# Binder variants against an AA1-like domain-containing protein

The target is an AA1-like domain-containing protein from Aspergillaceae, possibly a single domain of it.

Target sequence: MQFTITTVLSLLTASVAASPLQTREANQVTFALSNDQSGAYASVNFHADGTDQYLSSLFAGTSVAADGHVLASSAQLTAFPQTVVCTLKNNGVTIDTLTAQHTYVDLDAYAGSAYPINLDGGVINCWA

Starting binder: SILRIIRDVLKKHGVSDSTIKRILDAVYEVVGNDDLAETVEEKLELIKQARSTLSSLLEHVTDFSVKTLNAIYYAMRALAKEYDRLNQ

Folding the sequences together gives this model.
């Protein structure tokens, strides 16, 4: 009986029956934005395939874009392969590079800045 | 210490004890007693699972106040900092 194997696979692959799971799961990234003034939070999934992902498109319709602008105070990777490298840019300027060793960035800079950053021109690009 | 990090942040942000218990119970169902982790790699995986659980609460539970939503976000941030620290 394979209870442990089946249970682990069910937890790891719950809700998904798409094939090929291993390739998409291995290269998938979950990227989240938070706004600590509004309480808005959203996460999005995409493949770490080296393509530009535009934040205005990714977060359209989410609470972090509710004012018609993507506003965030921090960003993080919550699911990622250990080889991931993500470059986060805003208006062509690199804000940070996220990796499995650096999974979080404070976008409003040092503590005490109470203002979320406008990421309408934001781009994240991940490769694994 | 994963549950303690979360609890301390939630209390700091004024979340009620009943709401804290509800959040901690959800995380405990996934990570269990993280003091039982024997390696850094096991602890890192549990922290990722806790962060994913908190992310799911933020996305799917609709009866949290803004204060509670912010507190959960700050708990995820504290866990991300701990993850990054251990994964050096």
């Amino acid at each position: 009986m394979q209870f442990t194997i089946t249970t682990v696979l069910s937890l790891l692959t719950a809700s998904v029956a798409a094939s090929p799971l291993q390739t998409r799961e291995a290269n998938q990234v979950t990227f989240a934005l938070s706004n600590d003034q509004s309480g808005a939070y959203a996460s999005v999934n995409f493949h770490a395939d080296g393509t530009d992902q535009y934040l205005s498109s990714l977060f359209a319709g989410t609470s972090v874009a509710a004012d018609g602008h993507v506003l965030a105070s921090s960003a993080q990777l919550t699911a990622f392969p250990q080889t991931v490298v993500c470059t986060l840019k805003n208006n062509g300027v690199t804000i940070d590079t996220l990796t499995a060793q650096h999974t979080y960035v404070d976008l409003d800079a040092y503590a005490g800045s109470a203002y979320p950053i406008n990421l309408d021109g934001g781009v994240i690009n991940c490769w694994a | 210490s994963i549950l303690r990090i979360i609890r301390d942040v939630l209390k700091k942000h004024g979340v009620s004890d009943s709401t804290i218990k509800r959040i901690l119970d959800a995380v405990y169902e996934v990570v269990g007693n993280d003091d039982l982790a024997e390696t850094v790699e096991e602890k890192l995986e549990l922290i990722k699972q806790a962060r994913s659980t908190l992310s799911s609460l933020l996305e799917h539970v609709t009866d949290f106040s803004v204060k509670t939503l912010n507190a959960i976000y700050y708990a995820m941030r504290a866990l991300a900092k701990e993850y990054d620290r251990l994964n050096q």

All structures and binding effects described here are predicted, not measured.

## 1. Arginine 51 to alanine

Q: The starting binder is the first template, the design to beat. Does changing its arginine 51 to alanine bring a gain, a loss or no change?

A: A large predicted loss. From helix 3, Arg51 hydrogen-bonds to the target's Gln76, Thr103 and Leu77 backbone. Alanine has neither the reach nor the donors for this, which may be why the variant cannot be placed reliably on the target. Arg51 stays.

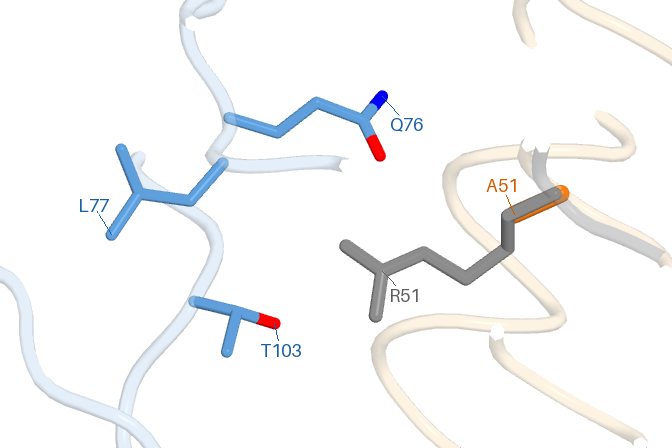
Arginine 51 to alanine on the template's pose, with the old side chain gray, the new one orange, and target Gln76, Leu77 and Thr103 blue. In every panel, a dashed line is a polar contact in that particular model; only those that persist from model to model count as bonds in the text.

## 2. Glutamate 59 to tyrosine

Q: Suppose glutamate 59 to tyrosine is introduced into the binder. What happens to binding?

A: It is predicted to weaken sharply. Glu59, in helix 3, lies against target Tyr41 and hydrogen-bonds to the side chain and backbone of target Ser43. A bulky ring probably cannot reproduce the carboxylate's bonds, and no dependable complex emerges. The template stands.

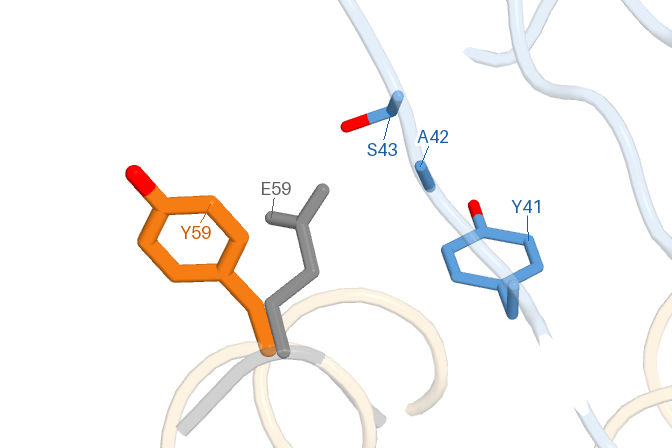
Glutamate 59 to tyrosine on the template's pose, beside target Tyr41, Ala42 and Ser43.

## 3. Leucine 58 to glutamine

Q: In your view, is the leucine 58 to glutamine variant a gain or a loss?

A: A large loss, as modelled. Leu58, in helix 3, rests against target Tyr41, while the variant's position on the target is uncertain. A polar amide presumably covers that aromatic ring less well, so leucine is kept.

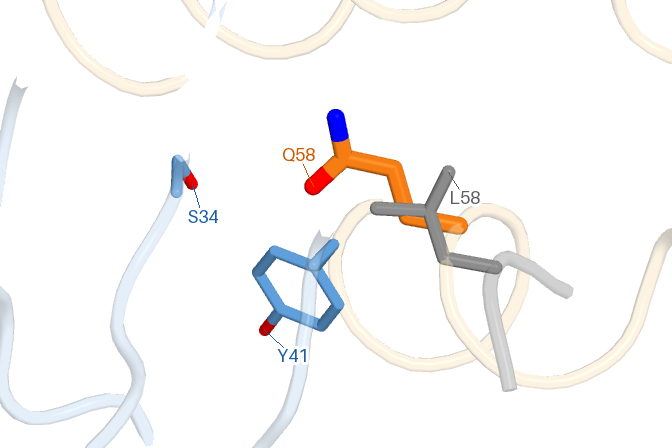
Leucine 58 to glutamine, near target Ser34 and Tyr41.

## 4. Methionine 76 to tyrosine

Q: What would you expect methionine 76 to tyrosine to do to binding, if anything?

A: Weaken it greatly, according to the prediction. Met76 reaches target Tyr41 from helix 4, and the variant has no convincing binding mode. Flexible methionine may fit a space that a rigid ring cannot. Met76 remains.

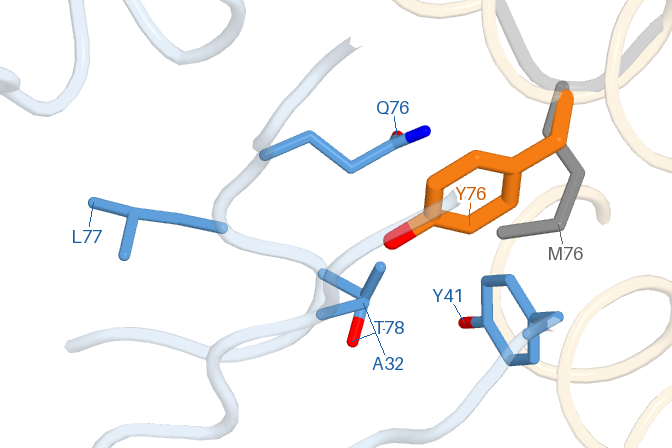
Methionine 76 to tyrosine on the template's pose, near target Tyr41, Gln76 and Thr78.

## 5. Aspartate 84 to leucine, asparagine 87 to methionine

Q: Gain, loss or no change from aspartate 84 to leucine together with asparagine 87 to methionine?

A: A large computed loss. In helix 4, Asp84 touches the target loop from Gln101 to Thr103 and hydrogen-bonds to Thr103's side chain and backbone, while binder Asn87 bonds to the backbone of target Ala100. The hydrophobic replacements cannot supply these bonds, and the variant finds no reliable placement. Neither can be blamed alone, and both are dropped.

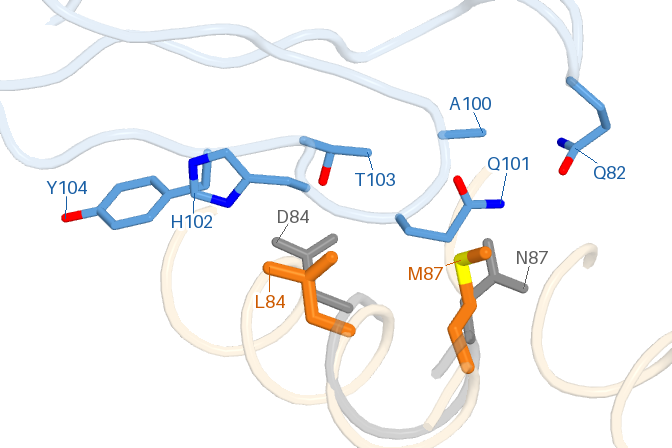
Aspartate 84 to leucine and asparagine 87 to methionine on the template's pose, near target Gln82 and Ala100 through Tyr104.

## 6. Alanine 26 to lysine

Q: Suppose the binder carries alanine 26 to lysine. How does binding respond?

A: Little change is predicted. Neither residue makes lasting contact with the target from this helix 2 position, which likely explains the indifference. The template keeps Ala26.

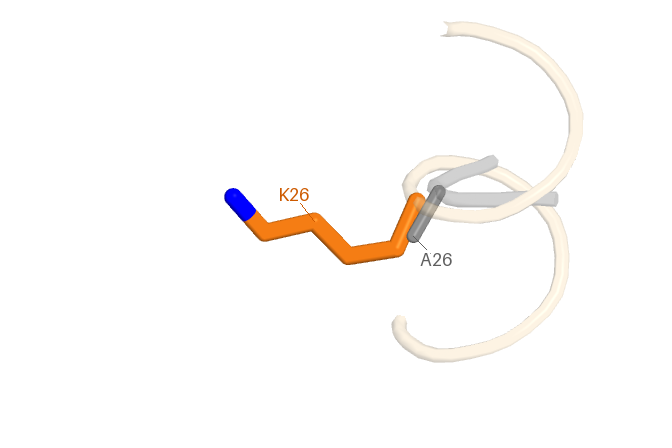
Alanine 26 to lysine, with no target residue near enough to draw.

## 7. Aspartate 84 to glutamine

Q: Would you call the aspartate 84 to glutamine variant a gain or a loss?

A: A large predicted loss. Asp84's bonds to target Thr103 give way to an uncertain binding mode. Glutamine is polar but longer and uncharged, so polarity alone seems insufficient here. Asp84 stays.

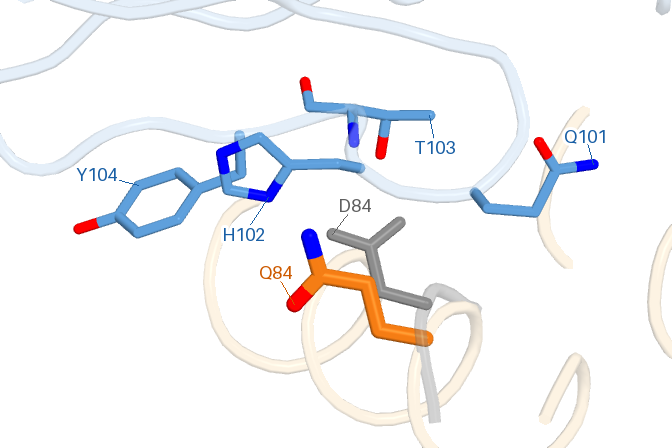
Aspartate 84 to glutamine on the template's pose, beside target Gln101 through Tyr104.

## 8. Aspartate 84 to valine

Q: What, if anything, should aspartate 84 to valine do to binding strength?

A: It is expected to weaken it severely. Valine is compact, but its branched hydrocarbon cannot hydrogen-bond to target Thr103, a plausible reason why no trustworthy complex appears. The template is unchanged.

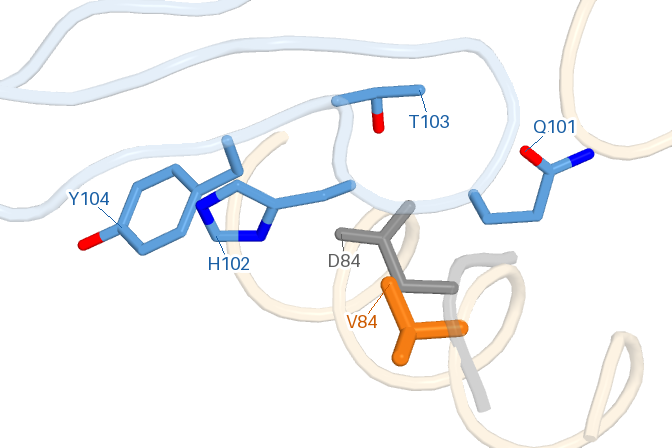
Aspartate 84 to valine on the template's pose, beside target Gln101 through Tyr104.

## 9. Tyrosine 73 to lysine

Q: Gain, loss or no change from tyrosine 73 to lysine?

A: A predicted gain. Tyr73, in helix 4, lies against target Ser34, Asp36 and Ser74, hydrogen-bonding to the last. Lys73 touches target Ser34 and Tyr41, forms a salt bridge with Asp36, and bonds to the backbones of Asn35, Gly39 and Ala40. Its positive charge appears to suit this oxygen-rich patch, outweighing the lost bond between binder Tyr74 and target Asp36. This variant becomes the template.

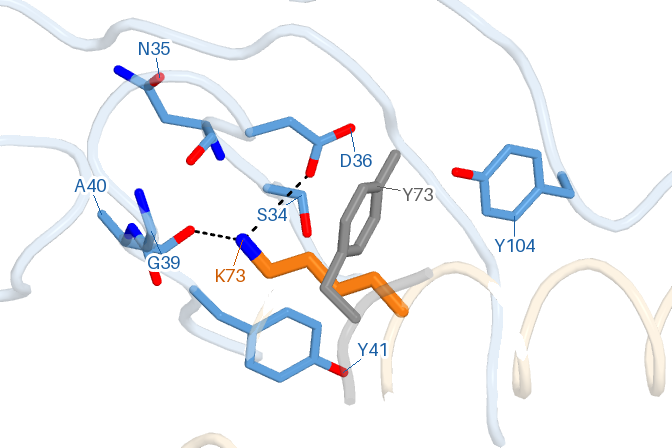
Tyrosine 73 to lysine, among target Ser34 through Asp36 and Gly39 through Tyr41.

## 10. Leucine 69 to arginine, tyrosine 74 to histidine

Q: Suppose leucine 69 to arginine and tyrosine 74 to histidine both enter helix 4. What happens to binding?

A: It is predicted to improve greatly. Leu69 only rests against target Gly39, whereas Arg69 hydrogen-bonds to its backbone. Binder residue 74 merely grazes target Asp36 before and after. Meanwhile, binder Lys73 trades its bonds to the target backbone for packing and a hydrogen bond with target Tyr104. Arginine offers the more visible explanation, but the replacements are not tested separately. Both join the template.

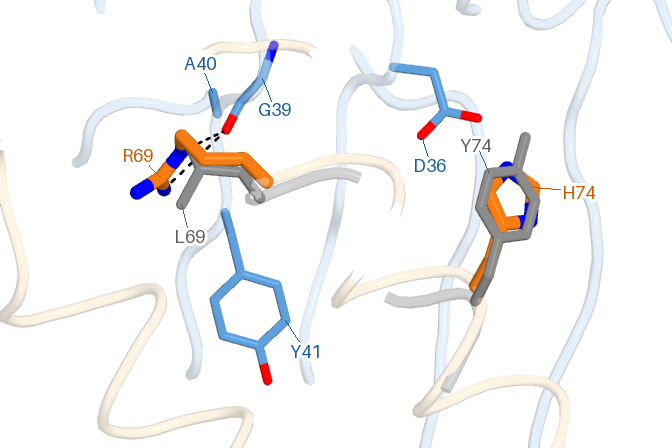
Leucine 69 to arginine and tyrosine 74 to histidine, near target Asp36 and Gly39 through Tyr41.

## 11. Arginine 51 to isoleucine

Q: Do you judge the arginine 51 to isoleucine variant a gain or a loss?

A: A large modelled loss. Ile51 touches target Thr78 but gives up arginine's bonds to target Gln76, Leu77 and Thr103. The binder shifts: its Lys73 leaves target Tyr104 for Tyr41, and its Arg77 loses a salt bridge with target Asp106. Together with the alanine result, this suggests that Arg51's polar reach holds the binder in register. It is retained.

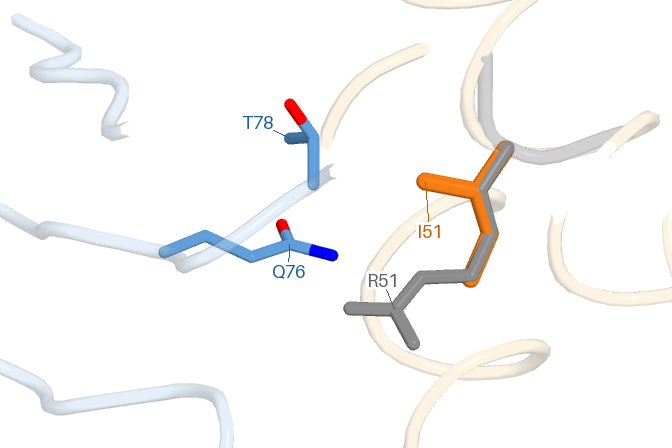
Arginine 51 to isoleucine, with the template laid onto the variant's pose, near target Gln76 and Thr78.

## 12. Arginine 69 to tyrosine

Q: What do you expect arginine 69 to tyrosine to do to binding?

A: Weaken it greatly, by prediction. Arg69's bond to target Gly39 disappears, and tyrosine finds no stable partner. The binder moves, separating its Val66 from target Ser38 and its Asn70 from target Asp36. Arginine seems to help secure this end of helix 4 to the target loop, and it stays.

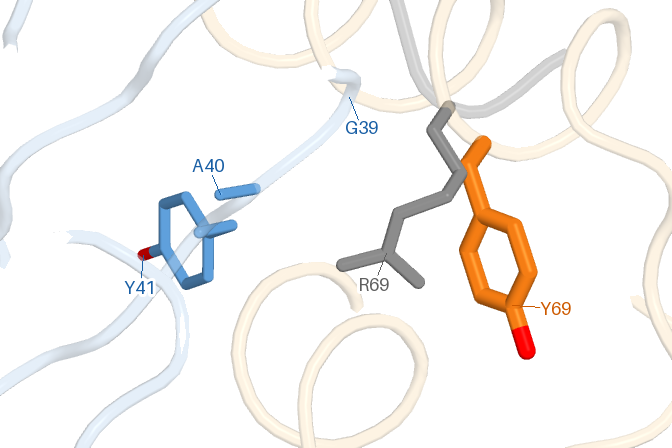
Arginine 69 to tyrosine, beside target Gly39, Ala40 and Tyr41.

## 13. Serine 52 to glutamine

Q: Gain, loss or no change from serine 52 to glutamine?

A: A computed gain. Ser52, in helix 3, has no persistent target contact, but Gln52 hydrogen-bonds to the backbone of target Thr78. The longer side chain probably spans a gap that serine cannot. Gln52 enters the template.

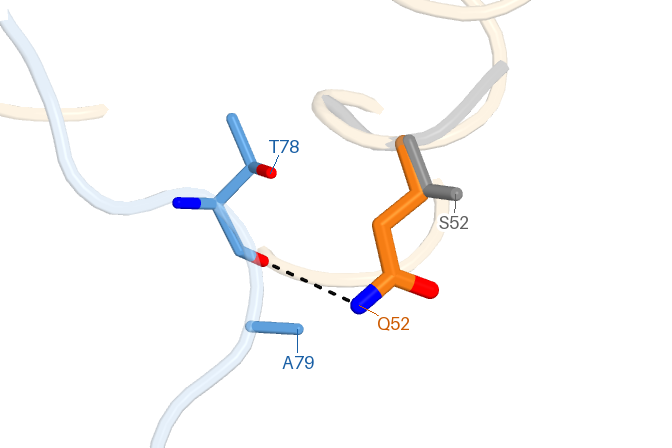
Serine 52 to glutamine, near target Thr78 and Ala79.

## 14. Aspartate 84 to tyrosine

Q: Suppose the template receives aspartate 84 to tyrosine. What becomes of binding?

A: It is predicted to weaken. Tyr84 preserves the hydrogen bonds to target Thr103, adds contact with Ala100 and bonds to the Tyr104 backbone. However, target Tyr104 loses its bond to binder Lys73 and its packing with binder Ala80, while binder Asn87 exchanges its bond to target Ala100 for a backbone bond to Gln101. Accommodating the ring may cost more nearby than it earns. Asp84 is kept.

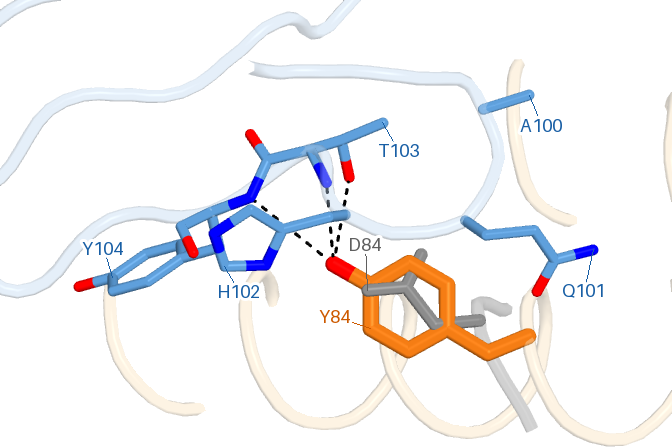
Aspartate 84 to tyrosine, beside target Ala100 through Tyr104.

## 15. Serine 55 to alanine, alanine 80 to isoleucine

Q: In your view, is the variant combining serine 55 to alanine with alanine 80 to isoleucine a gain or a loss?

A: A large predicted loss. Ser55, in helix 3, touches and hydrogen-bonds to target Tyr41, and Ala80, in helix 4, sits against target Tyr104. The variant cannot be positioned with confidence. The missing hydroxyl, crowding by isoleucine, or both could be responsible. Neither replacement is kept.

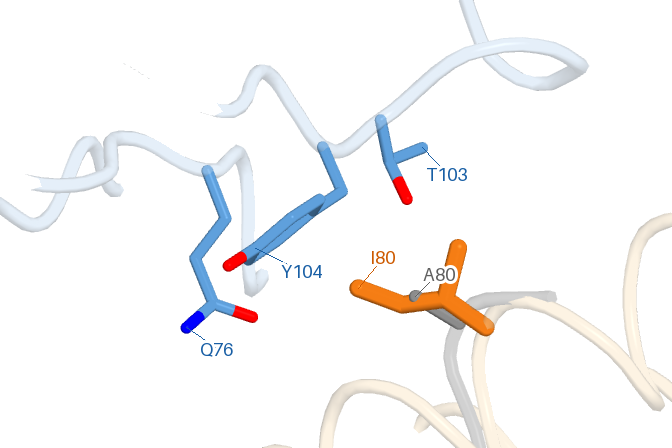
Alanine 80 to isoleucine, near target Gln76, Thr103 and Tyr104.

## 16. Valine 66 to alanine

Q: What would you expect valine 66 to alanine to do to binding strength?

A: Reduce it sharply, as modelled. Val66, in helix 4, leans on target Ser38, a contact alanine does not sustain. Binder Asn70 also loses target Asp36, and binder Lys73 loses its bond to target Tyr104. Valine's modest bulk may steady these interactions, and it remains.

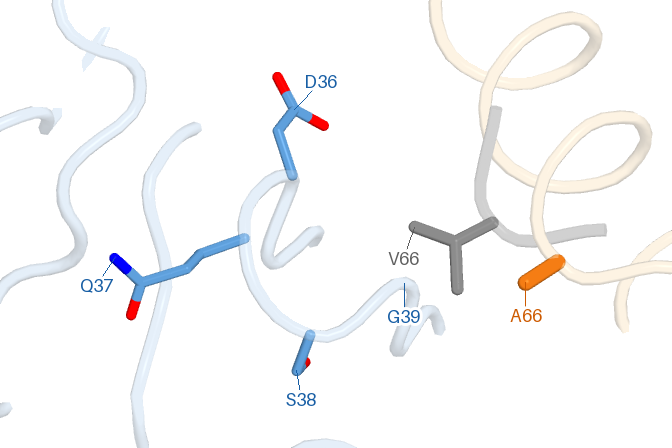
Valine 66 to alanine, beside target Asp36 through Gly39.

## What the target wants

The best design combines serine 52 to glutamine, leucine 69 to arginine, tyrosine 73 to lysine and tyrosine 74 to histidine. It is predicted to bind far better than the starting binder, with a confidently modelled interface.

Final binder: SILRIIRDVLKKHGVSDSTIKRILDAVYEVVGNDDLAETVEEKLELIKQARQTLSSLLEHVTDFSVKTRNAIKHAMRALAKEYDRLNQ

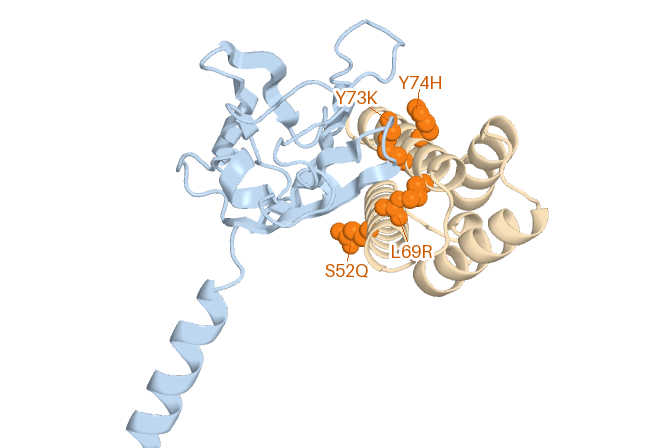
The final complex, with the target pale blue, the binder pale orange and side chains that differ from the start as orange spheres.

The predictions favor polar side chains that reach the target's exposed backbone from helices 3 and 4: binder Arg51 to Leu77, Gln52 to Thr78, Glu59 to Ser43, Arg69 to Gly39 and Asp84 to Thr103. They also favor positive charge opposite the target's acids, with binder Lys73 facing Asp36 and Arg77 facing Asp106.

Well-fitted nonpolar residues complete the preferred interface: binder Leu58 and Met76 against target Tyr41, and binder Val66 against target Ser38. Small residues at binder positions 55 and 80, serine and alanine, are supported only as a pair.

The predictions discourage nonpolar replacements at binder positions 51 and 84, glutamine at 58 or 84, shrinking Val66, and tyrosine at 59, 69, 73, 76 or 84. Extra contacts at one position need not help if they disturb others nearby.